Client: How does a small helical binder cover a surface where a tyrosine and a leucine lie among charged and hydrogen-bonding side chains? My target is a transcriptional repressor from a Halanaerobiaceae bacterium, possibly just one domain of it.

The target sequence is: MKNRREKIQEILRNKEIRLTRQREAILEVIYEAERPVTATYIYSSLQETNPSLKLSTVYRNMHLFVGKGILRKLSLGIENNESYFELIRDEHHHHLICIHCNSVLPLDCPLGEFEEKIKEETAYTLIDHSVKIFGICPHCQKYSKA

The starting minibinder, of 77 residues, is: QNRFLKFMEEFIDLALQDEEQAEQDIELGKEVLEEHGGPGLEEFRKFHKKFVNASPKERRKILEDFKKYLRRIRRQQ

Modelled complex:
Amino acid sequence: MKNRREKIQEILRNKEIRLTRQREAILEVIYEAERPVTATYIYSSLQETNPSLKLSTVYRNMHLFVGKGILRKLSLGIENNESYFELIRDEHHHHLICIHCNSVLPLDCPLGEFEEKIKEETAYTLIDHSVKIFGICPHCQKYSKA
Amino acid sequence: QNRFLKFMEEFIDLALQDEEQAEQDIELGKEVLEEHGGPGLEEFRKFHKKFVNASPKERRKILEDFKKYLRRIRRQQ
């Protein structure tokens, strides 16, 4: 059974990315989050253990990981808002987004039987889909009565 | 404010450290800074235009000049 560190090292090796402590630490934070995160979140999470790490360096590595197919970049389309990043997995990429705090929560595929119905009714070969659902998270509901 | 300008300077420093990666680092910087928004972004856009249109020989001076500009602006705040 492979632990998380060994899985991270294998991913980097398979994508022909030189293993560094910084790259391993960045991916560790992403794996632990189990949801889309921003580069600022990663940077803040690593300040105690990697005090010399700069936010620009986090972005440089995130860009590398996107280009190598490890991460997917998510642009929310909201003014003055950082992009989120998530691991590319076999699962579909669906998200619940709070319109007040811009938090992003991953969803299991919300379509269920609907996708199967589309395949049957149209005879299309389905390639991909993604769903974004916008709402107000429980925390923001306490402050959104206006 | 100072944090956004310091963040902007970090991309200039990346470009100065590795000339072969400089264009990629500045393009990344433009993309990221546009997403965040902040003071000095219009001046960064002007620098970027000058940088991409410059010969490789001229690019180091353009980077150094913009870094000096950023340091001056940060100290005035």

Consultant: It has to shelter the nonpolar groups from water while leaving the polar ones with partners. Binder helix 1 lies against target K54, L55, S56 and Y59, while helix 2 runs past target Y59, R60 and H63 toward K73 and the loop from N81 to S83. All structures here are predicted, and each binding outcome is computed from them rather than measured.

Client: Binder F7, in helix 1, rests against target L55, S56 and Y59. Would F7L be a gain or a loss for binding?

Consultant: A predicted gain, so this mutant becomes the baseline, the best design so far, on which the next is built and judged. Leucine keeps the same partners, and binder F11 now also reaches target Y59. The smaller side chain may let the neighboring ring settle closer.

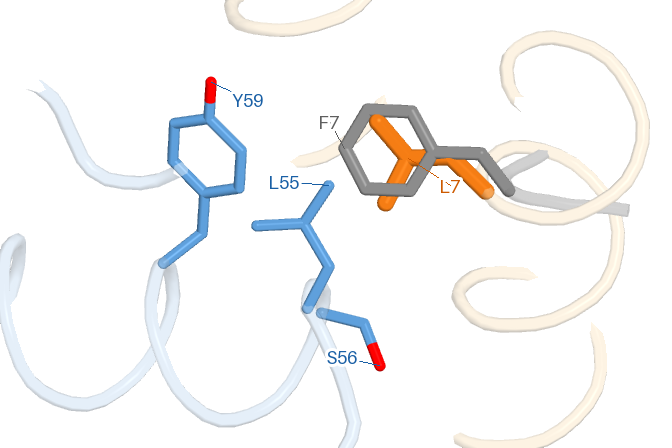
F7L beside target L55, S56 and Y59, with the old side chain gray, the new one orange and target residues blue. Only one of the repeated predictions is pictured each time, with dashes for its possible hydrogen bonds; the description keeps to bonds found in a majority of the models.

Client: Binder F11, one helical turn along, touches target S56 and Y59. Gain, loss or no change from F11L?

Consultant: A large predicted loss, so F11 stays. Leucine only grazes target S56 and misses Y59, and binder helix 2 rearranges its contacts with the target loop. Leucine probably lacks the reach and broad face of the ring.

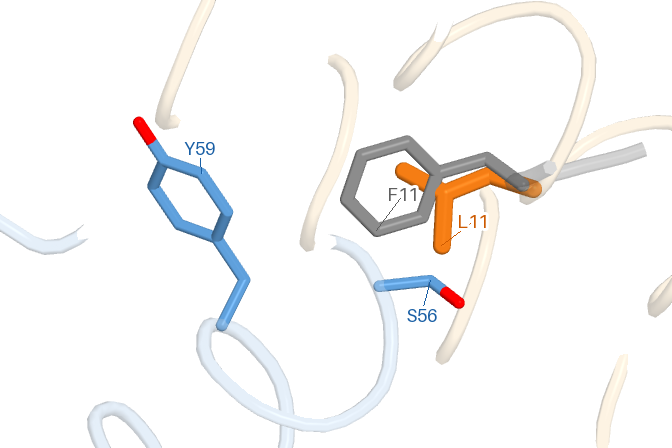
F11L with target S56 and Y59.

Client: In helix 2, binder L28 contacts target Y59, R60 and H63, while binder H36 hydrogen-bonds to target Y59 and leans on E82. Verdict on L28V with H36R?

Consultant: Beneficial in the prediction, and both join the baseline. Valine keeps target Y59 and H63, while binder L14 picks up target R60. Arginine hydrogen-bonds to target T40 and Y59 and forms a salt bridge with E82. Either a better fit or the charge pairing could help, but this mutant cannot separate them.

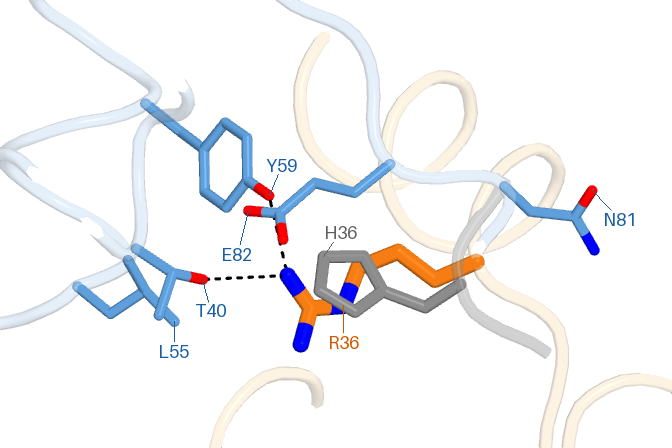
H36R with target T40, L55, Y59, N81 and E82.

Client: Binder V32, also in helix 2, sits against target Y59. What does V32I do to affinity?

Consultant: It sharply reduces predicted affinity, so valine stays. Isoleucine still touches the tyrosine, but hydrogen bonds vanish between binder R36 and target Y59, and between binder E10 and the target L55 backbone. The space seems so tight that an extra carbon shifts the binder.

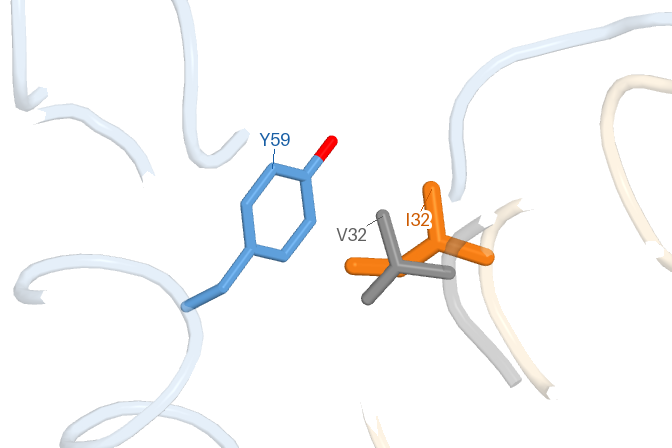
V32I with target Y59.

Client: Binder R3, early in helix 1, has no lasting partner on the target, whereas binder V32 has that tyrosine. Say what R3M with V32D does to the interaction.

Consultant: It greatly loosens the modelled interaction, and neither substitution is kept. The binder can no longer be placed reliably. Burying a charge against target Y59 is a plausible cause, since aspartate is costly to strip of water, though the methionine could contribute.

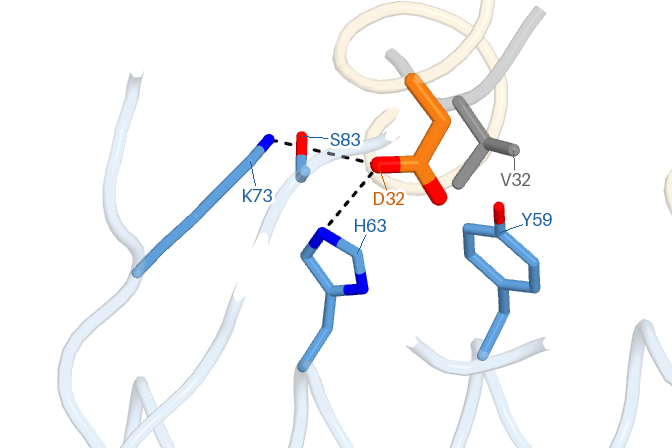
V32D with target Y59, H63, K73 and S83.

Client: Binder V28 meets target Y59 and H63. Would V28Q be a gain or a loss?

Consultant: A large computed loss, and it is dropped. Glutamine keeps target H63 but loses Y59, and binder E10 again loses its bond to the target L55 backbone. A flexible amide probably covers the ring less well than the hydrocarbon of valine or leucine.

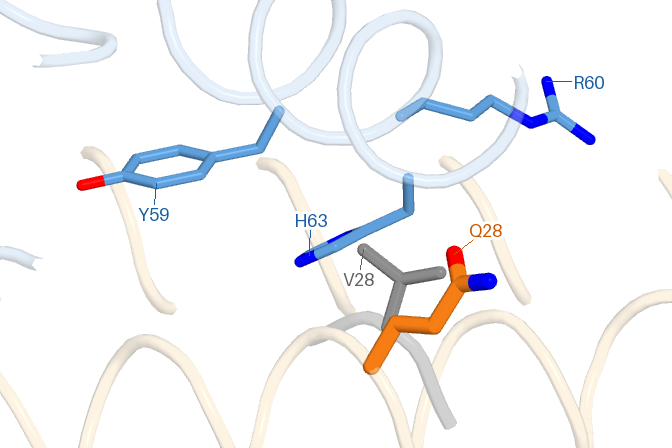
V28Q with target Y59, R60 and H63.

Client: In helix 2, binder E35 makes a salt bridge with target K73 and a hydrogen bond to S83. Its neighbor R36 engages target T40, Y59 and E82. Gain, loss or no change from E35F with R36A?

Consultant: A heavy predicted loss, so the baseline stands. Phenylalanine lies along target N80, N81 and E82, and alanine holds nothing steadily. Binder L7 also parts from target Y59, and binder E10 from the target L55 backbone. A ring on a polar loop seems a poor trade for paired charges, but the blame cannot be divided here.

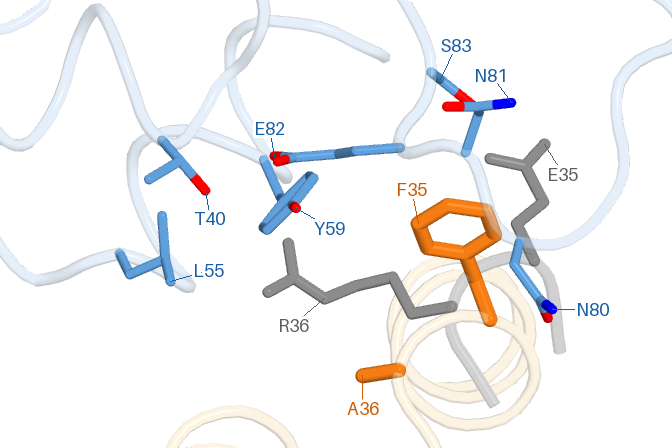
E35F and R36A with target T40, L55, Y59 and the loop from N80 to S83.

Client: Binder K49 in helix 3 and binder A54 in a loop make no consistent contact with the target. Verdict on K49E with A54K?

Consultant: Neutral in the model, and neither is adopted. The new side chains also stay clear of the target, which is presumably why the altered charges matter little.

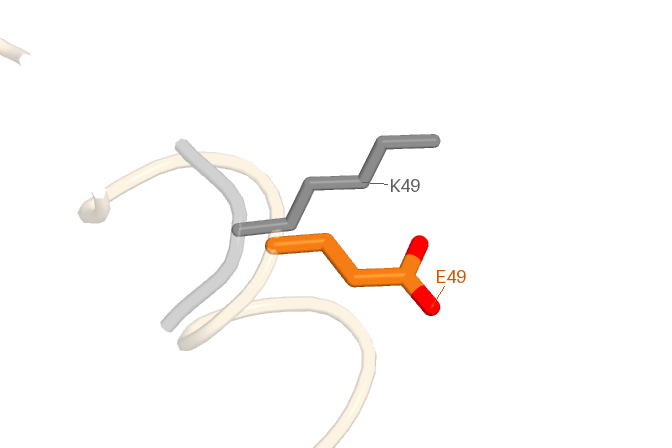
K49E, with no target residue near enough to be drawn.

Client: Binder K50, in helix 3, is likewise outside the interface. What does K50R do to affinity?

Consultant: It leaves predicted affinity about where it is, so lysine stays. Arginine preserves the positive charge and finds no steady target partner either.

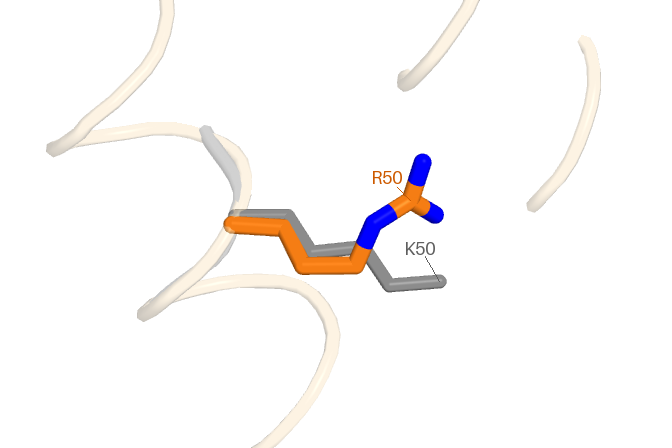
K50R, with no target residue close enough to show.

Client: Return to binder E35, paired with target K73 and S83, and binder R36, paired with target T40, Y59 and E82. Say what E35R with R36S does to the interaction.

Consultant: It loosens the predicted interaction, and both are discarded. The new arginine lies along target N81 to S83 and hydrogen-bonds to N80 and S83, while serine just brushes N81. Both salt bridges go, and binder L7 loses target Y59. The new hydrogen bonding apparently cannot make up for that.

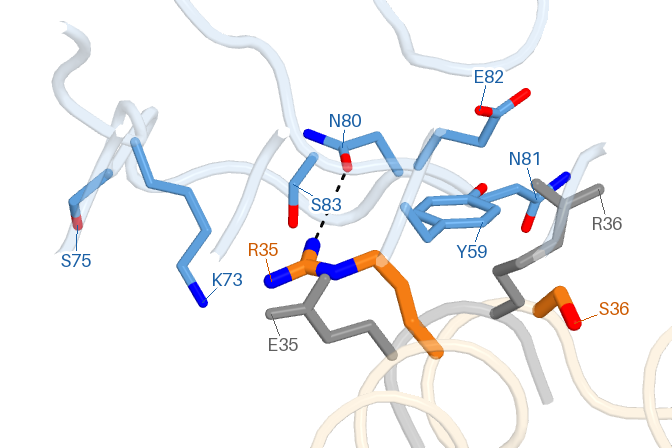
E35R and R36S with target Y59, K73, S75 and the loop from N80 to S83.

Client: Suppose only binder R36 changes, with its bonds to target T40, Y59 and E82. Would R36M be a gain or a loss?

Consultant: Neither one, as computed, and the baseline keeps arginine. Methionine merely skims target Y59 and N80, so the contacts do not explain why the result holds. It suggests that the arginine's bonds are dispensable, and that losing binder E35 matters more in the two mutants that change both positions.

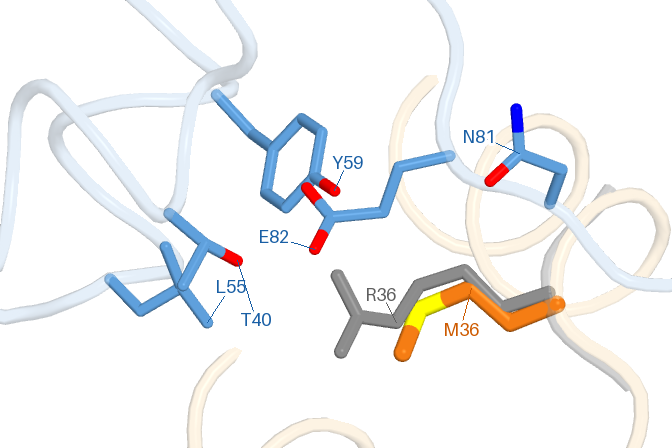
R36M with target T40, L55, Y59, N81 and E82.

Client: Binder D25, in helix 2, forms a salt bridge with target R60, and binder V32 rests on target Y59. Gain, loss or no change from D25W with V32W?

Consultant: A large predicted loss, so neither is carried forward. No dependable bound arrangement emerges. One tryptophan removes a charge pair and the other enters a space where even isoleucine seems too big, so either could be responsible.

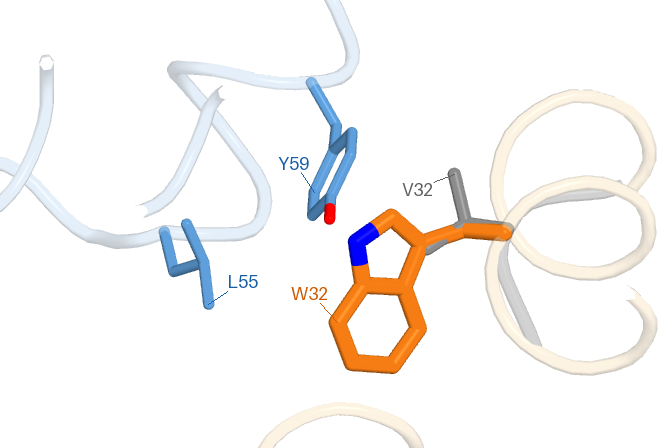
V32W, with the mutant laid onto the earlier design's pose, beside target L55 and Y59.

Client: Binder R3 has no regular contact with the target. Verdict on R3V?

Consultant: Neutral by prediction, and it is not kept. Valine makes no lasting contact either. This tolerance points toward V32D as the trouble in the earlier pairing, although R3M is not tested alone.

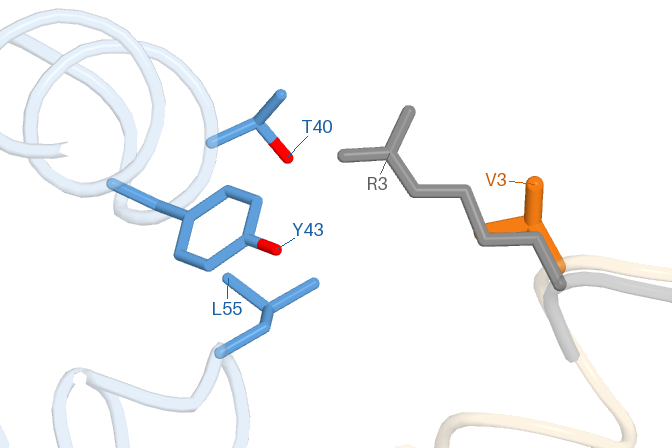
R3V with target T40, Y43 and L55.

Client: Binder L7 nestles against target L55, S56 and Y59. What does L7R do to affinity?

Consultant: It greatly reduces expected affinity, so leucine stays. The model finds no trustworthy placement for this mutant. The patch accepts leucine and, less well, phenylalanine, so it probably needs a nonpolar side chain and offers a buried charge no compensation.

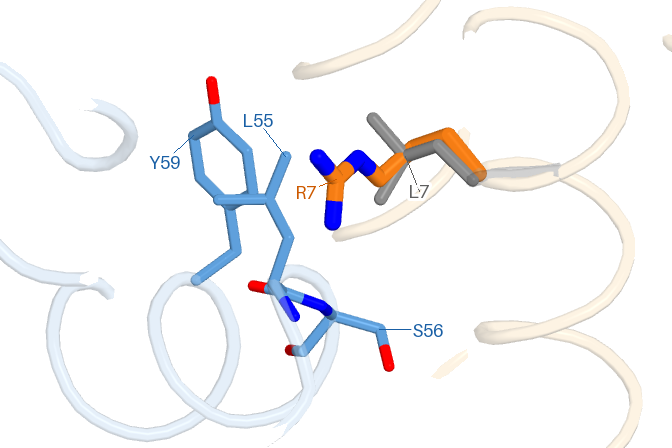
L7R, with the mutant laid onto the earlier design's pose, beside target L55, S56 and Y59.

Client: Now take binder E35 alone, with its links to target K73 and S83. Say what E35Y does to the interaction.

Consultant: It loosens the computed interaction severely, and glutamate is retained. Tyrosine hydrogen-bonds to target Y59 and E82 and lies against N81 and E82, abandoning both old partners. Binder L7 loses target Y59, and binder E10 its bond to the target L55 backbone. Every mutant replacing E35 gives up the salt bridge to target K73, so that pairing may help align the whole binder.

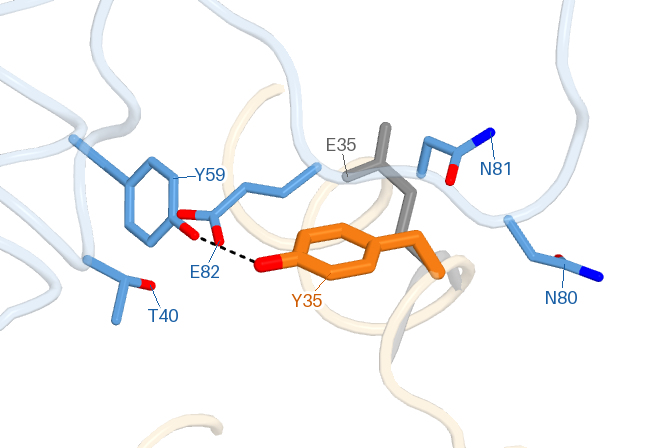
E35Y, with the old binder laid onto the new pose, beside target T40, Y59, N80, N81 and E82.

Client: Binder D25 pairs its charge with target R60. Would D25W by itself be a gain or a loss?

Consultant: A large modelled loss, so aspartate stays. The binder's position becomes uncertain even with V32 intact. The missing salt bridge, the added bulk or both could account for it.

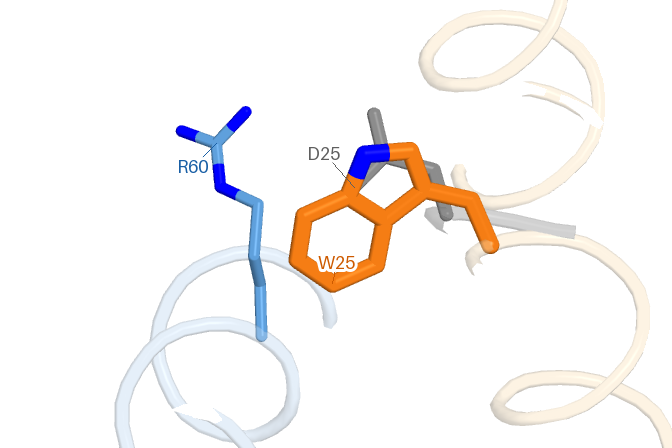
D25W with target R60.

Client: The ring of binder F11 lies over target S56 and Y59. Gain, loss or no change from F11A?

Consultant: A steep predicted loss, and the baseline is unchanged. There is no reliable complex from which to read contacts. Taken with F11L, it suggests that smaller aliphatic side chains cannot fill this space.

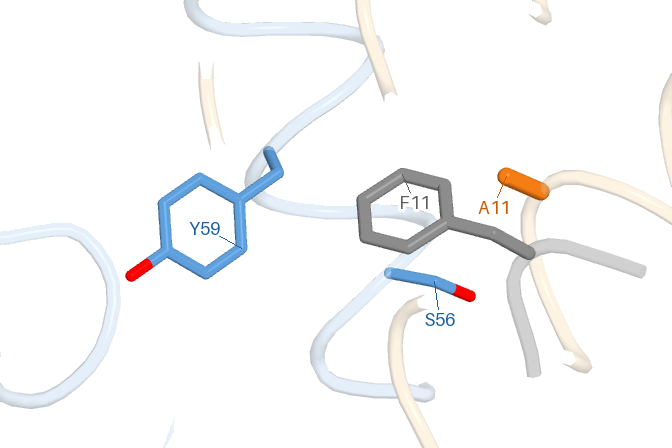
F11A with target S56 and Y59.

Client: Binder L7 touches target L55, S56 and Y59. Binder E10, in the same helix, lies against target K54 and S56, and hydrogen-bonds to the S56 side chain and the backbone of L55 and S56. Verdict on L7V with E10Y?

Consultant: Strongly detrimental in the prediction, so both are rejected. No convincing binding position remains. Tyrosine is unlikely to reproduce a carboxylate's cluster of hydrogen bonds, and valine may fall short of the leucine's partners, but their effects cannot be told apart.

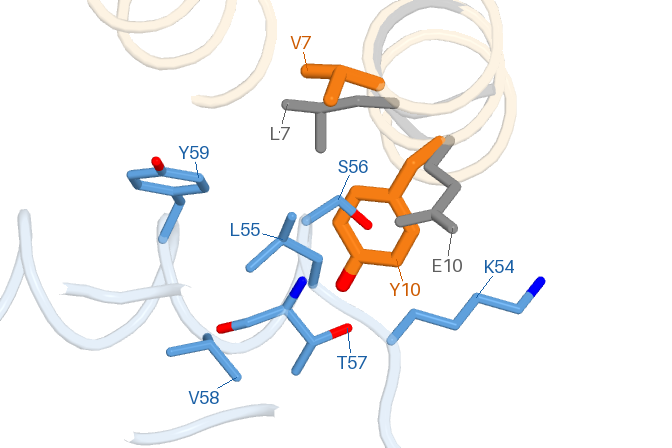
E10Y and L7V, with the mutant laid onto the earlier design's pose, beside target K54 through Y59.

Client: Which design is best overall?

Consultant: The one carrying F7L, L28V and H36R, which is predicted to bind far better than the start, with a confidently modelled interface.

Its sequence is: QNRFLKLMEEFIDLALQDEEQAEQDIEVGKEVLEERGGPGLEEFRKFHKKFVNASPKERRKILEDFKKYLRRIRRQQ

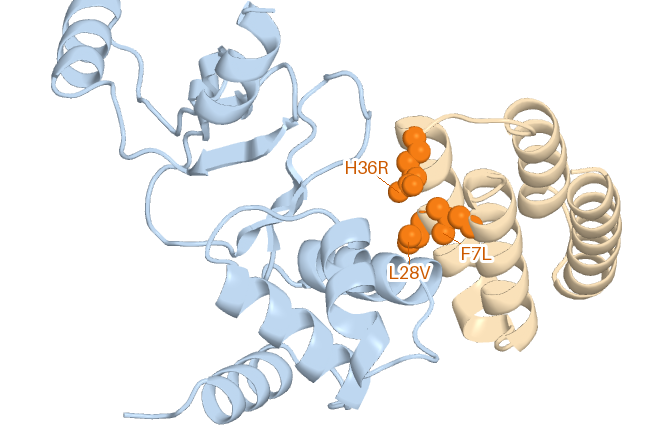
The whole final complex, with the target pale blue, the binder pale orange and the side chains changed by F7L, L28V and H36R as orange spheres.

Client: So what does this target want from a binder?

Consultant: The predictions favor a closely fitted nonpolar cluster around target Y59: leucine at binder position 7, phenylalanine at 11, and valines at 28 and 32. Binder L14 adds contact with target S56 and R60.

Around that cluster they favor acidic side chains, with binder D25 facing target R60 and binder E35 facing target K73 and S83. Binder E10 holds the backbone of target L55 and S56, and binder E31 also pairs with target K73, though neither is tested alone. Binder position 36 takes arginine or methionine about equally, and the substitutions at 49, 50 and 54, like R3V, make little difference.

The predictions argue against putting charged or polar groups into the cluster, shrinking binder F11, enlarging binder V32, or trading the acids at binder positions 25 and 35 for aromatic rings.